# Tuning a minibinder against an ArsR family regulator

The target is a bacterial ArsR family transcriptional regulator, or possibly one domain of it: MKGVDLEKARREETRWRILKALDAGRPHSVTEALLLSVLDDVHLSVTELELRRELDYLEDRGLVHIHGKDDNDWQADLTRDGVDVVEYTVSVEPGIARPPKNR

The starting binder is a helical miniprotein of 73 residues: ETVLERIRRRLEAHGLSPSTIRQIMIFARIILKEYGDDERVLRAARKVLRRMFGDEAAEVDEELEEEERRARQ

Predicted starting complex, target first:
Amino acid sequence: MKGVDLEKARREETRWRILKALDAGRPHSVTEALLLSVLDDVHLSVTELELRRELDYLEDRGLVHIHGKDDNDWQADLTRDGVDVVEYTVSVEPGIARPPKNR
Amino acid sequence: ETVLERIRRRLEAHGLSPSTIRQIMIFARIILKEYGDDERVLRAARKVLRRMFGDEAAEVDEELEEEERRARQ
């Protein structure tokens, strides 16, 4: 299969699964340990470093808030824009593998 | 009594903090939605419990293990 970057596709799926897990945790923050467990359960096992890269990616896009970085105890929750993405009230930018709602 | 209610009750009975219980219950809800299967929900809750607490959670983990076995039939 040519033209497909499987690692890029994996990162994009990981970002979506993170958003869905944070949605399930509203209105509370979700810990890094829980996110690792969720991703592992859906066969997207990532290292702590990889998870933090994807959380930073989502924060840079304004979709999540990250707490506890200074204490090395990361937790995250959705911003208002992040909620809009998971609720399909806005279009999603490239880089997040959100499945079609109606198709 | 639902599997989620049973898990929560056992965690509370062992004195886990509310914030810890909340995290475990978030994960359990995700798994229940994805699979609809009490055995998988129990297995997932145990996985998070062991990851977060290791040997300190041994008693509640043993109780959930027994519940998981019963769900397997």
């Amino acid at each position: 299969m040519k033209g497909v970057d499987l690692e890029k596709a994996r990162r994009e799926e990981t970002r979506w699964r993170i958003l869905k897990a944070l949605d399930a945790g509203r209105p509370h923050s979700v810990t890094e340990a829980l996110l690792l467990s969720v991703l592992d359960d859906v066969h997207l096992s990532v290292t702590e470093l990889e998870l933090r890269r994807e959380l930073d990616y989502l924060e840079d896009r304004g979709l999540v808030h990250i707490h506890g970085k200074d204490d090395n105890d990361w937790q995250a929750d959705l911003t208002r824009d992040g909620v809009d993405v998971v609720e399909y009230t806005v279009s999603v930018e490239p880089g997040i593998a959100r499945p079609p709602k109606n198709r | 009594e639902t599997v989620l209610e049973r898990i929560r009750r056992r965690l509370e009975a062992h004195g886990l903090s509310p914030s810890t219980i909340r995290q475990i219950m978030i994960f359990a809800r995700i798994i229940l939605k994805e699979y609809g299967d009490d055995e998988r929900v129990l297995r997932a809750a145990r996985k998070v419990l062991r990851r977060m607490f290791g040997d300190e959670a041994a008693e509640v983990d043993e109780e959930l293990e027994e519940e998981e076995r019963r769900a397997r039939q």

The site on the target combines helical surface with a loop running from H28 through S29 and V30 to T31. The helices offer small residues (A21, A24, G25, A33), larger hydrophobic ones (L34, L36, V38), the hydroxyl of S37 and the acidic pair D40 and D41.

Every structure here is a prediction, and every effect on binding is computed from those models rather than measured. Each design changes the incumbent, the best binder so far, and a change is carried forward only if its design takes over that role.

## 1. I26->K

Q: Tighter or looser binding after I26->K?

A: Looser, by prediction. A hydrophobic side chain in the binder's second helix becomes long and positively charged. Neither the starting binder nor this design docks convincingly, so contacts cannot explain the loss.

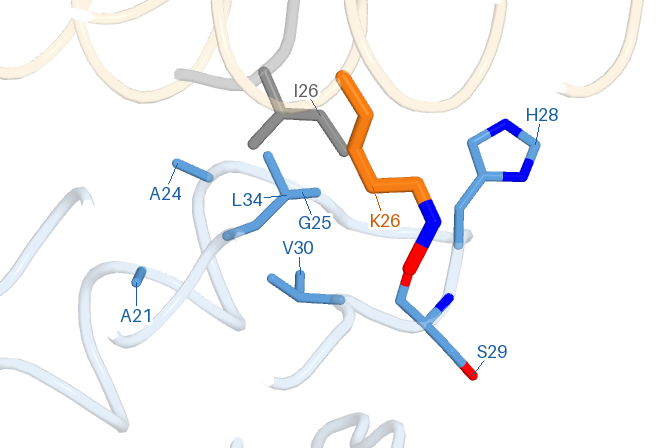
I26->K, with the old side chain in gray, the new one in orange and target residues, including A24, G25 and L34, in blue. Here and below, any dashes link polar atoms that lie close in one sampled model; the text counts only contacts that most of the models share.

## 2. I26->S

Q: What is the net effect on binding of I26->S?

A: A predicted net loss, again without a reliable placement. Serine and lysine differ greatly in size but are both polar, which suggests that hydrophobic character matters at binder position 26.

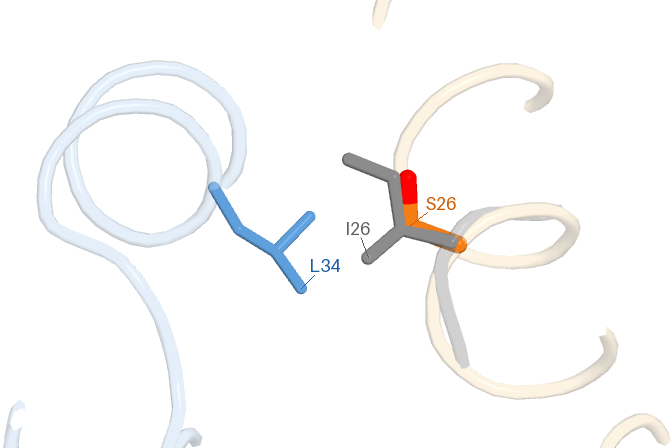
I26->S beside target L34, with the old binder laid onto the new pose.

## 3. R51->S

Q: Does R51->S hurt binding?

A: No, predicted binding is essentially unchanged. The binder's third helix gives up a long, charged side chain, but with the docking uncertain before and after, no particular interaction can be called lost. Arginine stays.

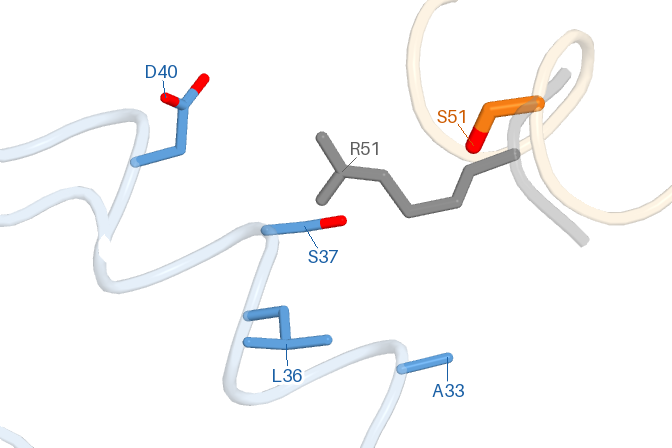
R51->S with target A33, L36, S37 and D40.

## 4. R10->I and F27->H

Q: What is the consequence for binding of R10->I with F27->H?

A: Binding is computed to be about the same. The binder's first helix loses a charge and its second gets a more polar ring. The complex remains poorly defined, and neither change is kept.

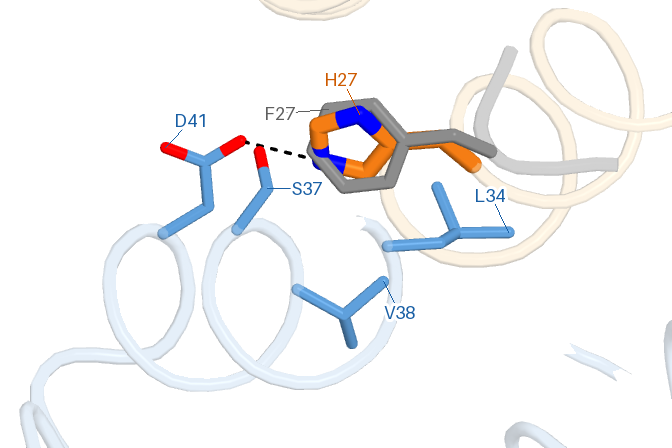
F27->H with target L34, S37, V38 and D41.

## 5. R22->D and Y35->E

Q: Tighter or looser after R22->D and Y35->E?

A: Looser, in the model. Both changes put acids on the binder's second helix. Extra negative charge might suit a site containing target D40 and D41 poorly, but there is no dependable pose to support that idea, and neither change can be singled out.

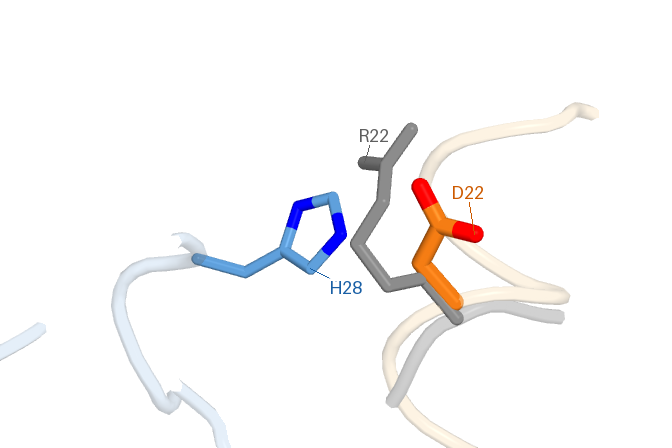
R22->D with target H28.

## 6. K47->L and V48->L

Q: What is the net effect of K47->L together with V48->L?

A: No net effect is predicted. The neighboring leucines make the binder's third helix more hydrophobic, yet it still finds no settled place on the target. The starting sequence remains the incumbent.

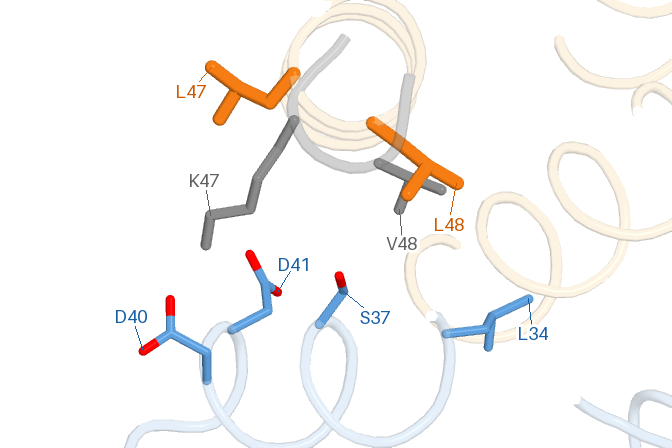
K47->L and V48->L with target L34, S37, D40 and D41.

## 7. Y35->H

Q: Does Y35->H hurt binding?

A: No, it is predicted to help, and this design becomes the incumbent. The binder now docks in a credible way, with its R22 against target H28 and its K47 in a salt bridge with target D40.

H35 itself, on the binder's second helix, only grazes target D41. Histidine is smaller than tyrosine and can interact favorably with an acid, but so faint a contact does not explain the gain.

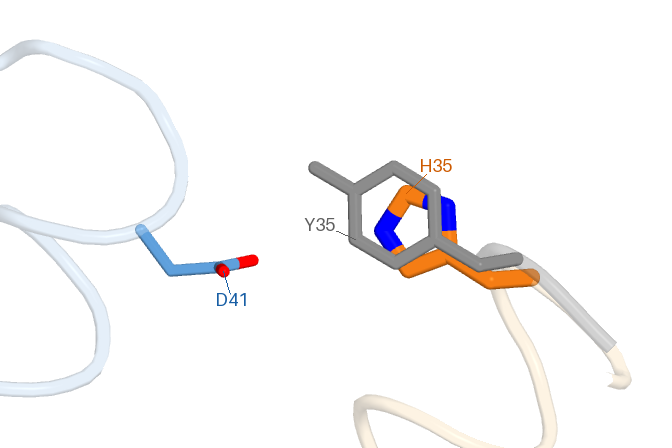
Y35->H with target D41.

## 8. R22->Y

Q: How does R22->Y affect binding?

A: Predicted binding is reduced. Arginine on the binder's second helix rests against target H28, and with tyrosine the docking becomes uncertain again. An aromatic ring can stack on histidine in principle, but this one may be too bulky or rigid for the spot.

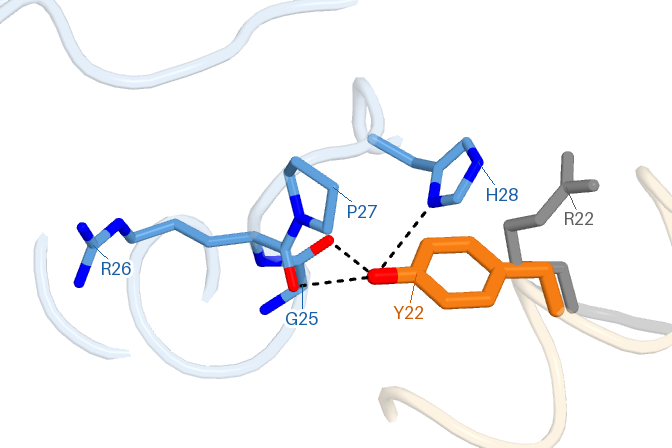
R22->Y with target G25, R26, P27 and H28.

## 9. H35->Y and K47->Y

Q: Tighter or looser after H35->Y and K47->Y?

A: Looser, the prediction says, and the defined pose goes too. The binder loses both the histidine that brushes target D41 and the lysine that pairs with target D40. Undoing design 7 could be enough to account for this, so it says little about K47 alone.

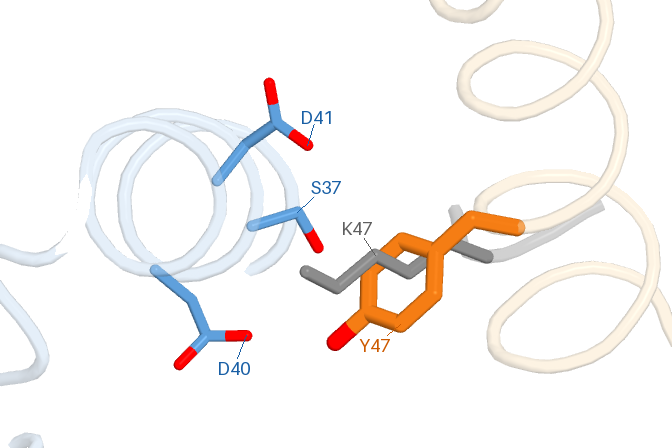
K47->Y with target S37, D40 and D41.

## 10. V48->L

Q: What is the net effect of giving the incumbent V48->L?

A: A large gain in predicted binding, and a new incumbent. Valine on the binder's third helix hardly reaches target L34 and S37. Leucine, one carbon longer, settles against target A33 and L34, apparently supplying the reach this hydrophobic patch needs.

The interface also shifts. Binder Q23 now leans on target L34, binder R51 replaces K47 as the salt bridge partner of target D40, and binder I26 leaves target A24. The same leucine brings no benefit in design 6, where it comes with K47->L and without H35, so its value seems to depend on context.

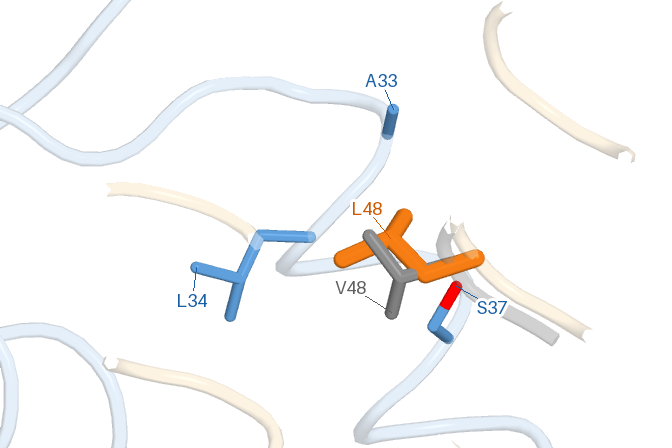
V48->L with target A33, L34 and S37.

## 11. R51->I

Q: Does R51->I hurt binding?

A: Yes, predicted binding suffers badly. In the incumbent, binder R51 lies along target A33 and L36, hydrogen bonds to S37 and forms a salt bridge with D40. Isoleucine offers hydrocarbon surface but lacks the reach and the charged tip, and this design has no trustworthy pose.

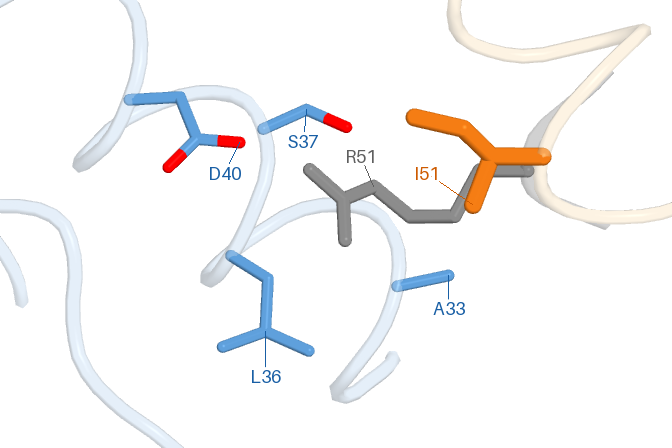
R51->I laid onto the earlier design's pose, with target A33, L36, S37 and D40.

## 12. R51->S

Q: What does R51->S mean for binding in the present incumbent?

A: Greatly reduced binding is predicted. Serine can hydrogen bond, but it seems too short to replace any of arginine's interactions and keeps no lasting contact with the target. The same change is neutral in design 3, probably because a side chain has little to lose until the binder is positioned to use it.

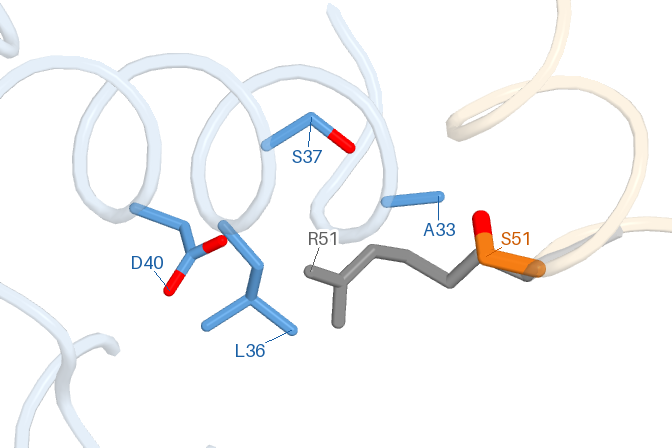
R51->S with target A33, L36, S37 and D40.

## 13. F27->H

Q: Tighter or looser after F27->H alone?

A: Looser, as modelled. Phenylalanine on the binder's second helix covers target L34, S37 and V38. Histidine keeps the packing on L34 and S37 and adds hydrogen bonds to target S37 and D41, but loses V38.

Binder K47 gains salt bridges to target D40 and D41, while binder R40 loses its bridge to D41 and binder R51 loses its polar links to S37 and D40. The new polar contacts apparently do not repay the lost hydrophobic cover and the disturbance around R51.

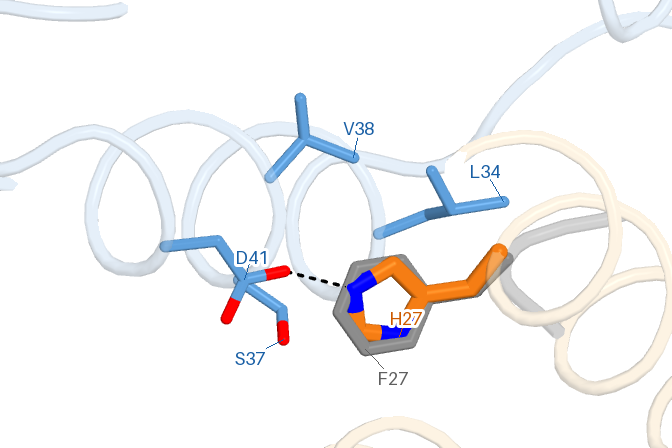
F27->H with target L34, S37, V38 and D41.

## 14. I31->V

Q: What is the net effect of I31->V?

A: Essentially none on predicted binding, so isoleucine stays. Shortening this side chain on the binder's second helix reduces its packing on target D41 to a light touch. Gains elsewhere may compensate: binder F27 reaches target D41, binder I26 meets target A24, and binder R22 hydrogen bonds to target H28.

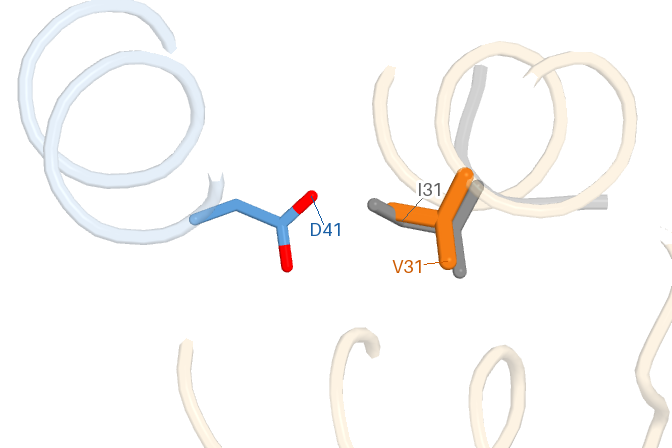
I31->V with target D41.

## 15. Q23->H

Q: Does Q23->H hurt binding?

A: Yes, the computed loss is large. Q23, on the binder's second helix, hydrogen bonds to the backbone of target S29 and T31 and to the T31 side chain, while nestling against target V30, T31 and L34.

Glutamine's flexible amide can donate and accept hydrogen bonds at once. Histidine's rigid ring probably cannot match that geometry along the loop, and the model no longer places the binder reliably.

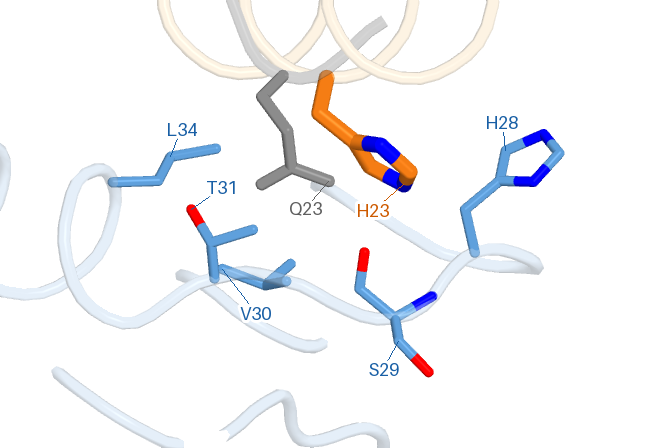
Q23->H laid onto the earlier design's pose, with target H28, S29, V30, T31 and L34.

## 16. R22->W and I30->N

Q: What is the consequence of R22->W with I30->N?

A: Sharply reduced predicted binding, with no clear docking. In the incumbent's second helix, R22 sits against target H28 and I30 against target A24. Tryptophan may crowd the loop, and asparagine is a polar partner for alanine's methyl group. Either change, or both, could be responsible.

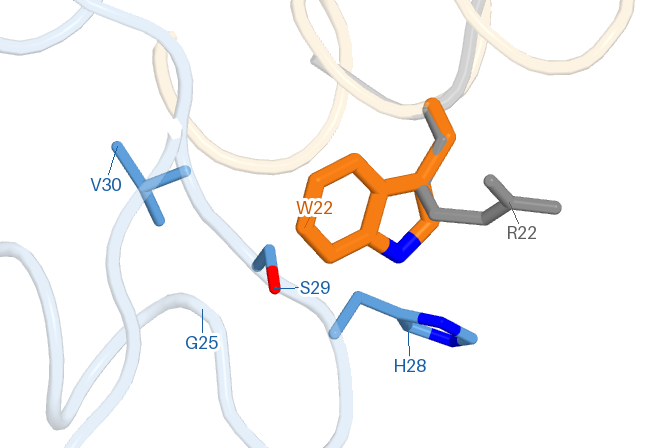
R22->W laid onto the earlier design's pose, with target G25, H28, S29 and V30.

## 17. I26->L and L48->V

Q: Tighter or looser after I26->L and L48->V?

A: Far looser by prediction, and the pose becomes unreliable. Beforehand, binder I26 fits against target G25 and L34, and binder L48 against target A33 and L34. Returning to valine reverses design 10 and is a plausible cause, which leaves open whether position 26 would accept leucine alone.

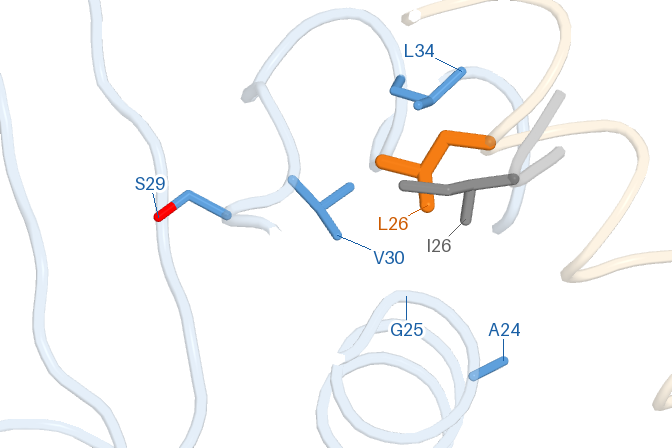
I26->L with target A24, G25, S29, V30 and L34.

## 18. T20->D and R22->T

Q: What is the net effect of T20->D with R22->T?

A: A predicted net gain, and both changes are kept. Binder position 20 has no consistent contact with the target before or after, and threonine at 22 rests on target H28 just as arginine does. Binder Q23 loses its packing on target V30, and binder R40 its salt bridge to target D41.

These contacts do not explain the improvement. Aspartate near the start of the second helix might stabilize it, or compact threonine might suit the loop, but the two effects cannot be separated.

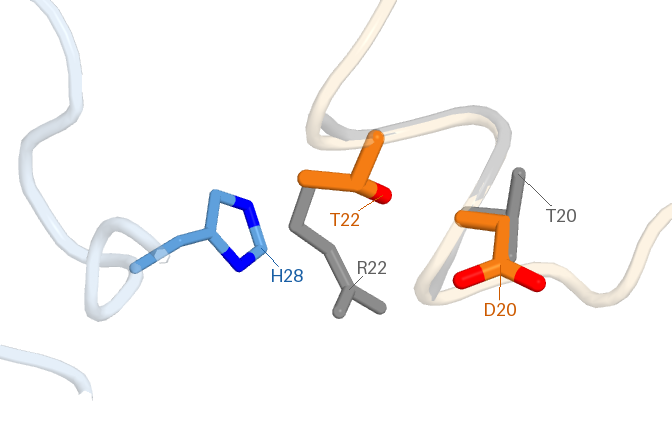
T20->D and R22->T with target H28.

## What this target wants from a binder

Design 18 is the best overall. It carries T20->D, R22->T, Y35->H and V48->L, has a confidently modelled interface, and is predicted to bind far better than the start.

Its sequence is: ETVLERIRRRLEAHGLSPSDITQIMIFARIILKEHGDDERVLRAARKLLRRMFGDEAAEVDEELEEEERRARQ

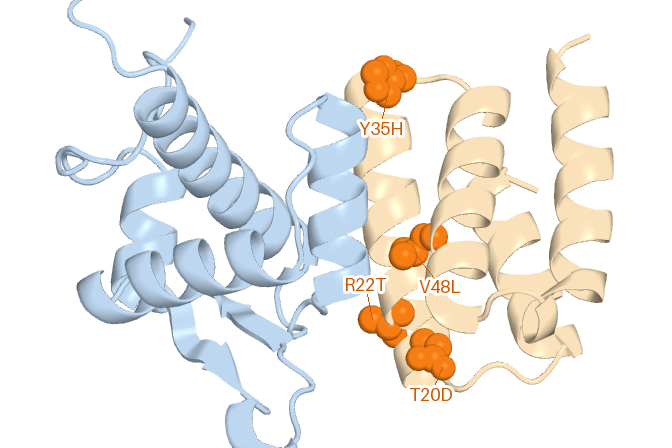
The whole final complex, with the target in pale blue, the binder in pale orange and side chains that differ from the start as orange spheres.

The predictions favor a hydrophobic center around target L34, built from the binder's second and third helices. Binder I26 covers target G25 and L34, binder F27 spans target L34, S37 and V38, and binder L48 reaches target A33 and L34 where valine falls short. Alongside, binder I30 meets target A24, and binder I31, for which valine does about as well, meets target D41.

They also favor well-placed polar side chains on either side of that center: glutamine at binder position 23 to hydrogen bond with the target loop, and arginine at 51 to lie across target A33 and L36 and engage S37 and D40. Histidine is preferred to tyrosine at binder position 35, although it makes no steady contact in the final complex. Position 22 can meet target H28 with arginine or threonine, the latter tested only together with binder D20.

The models argue against polar residues at binder position 26, histidine at 23 or 27, and shorter, uncharged replacements for R51. Large aromatics at 22 also look unfavorable, though only tyrosine is tested alone. Finally, a change that looks neutral while the binder has no settled pose deserves another test once it has one.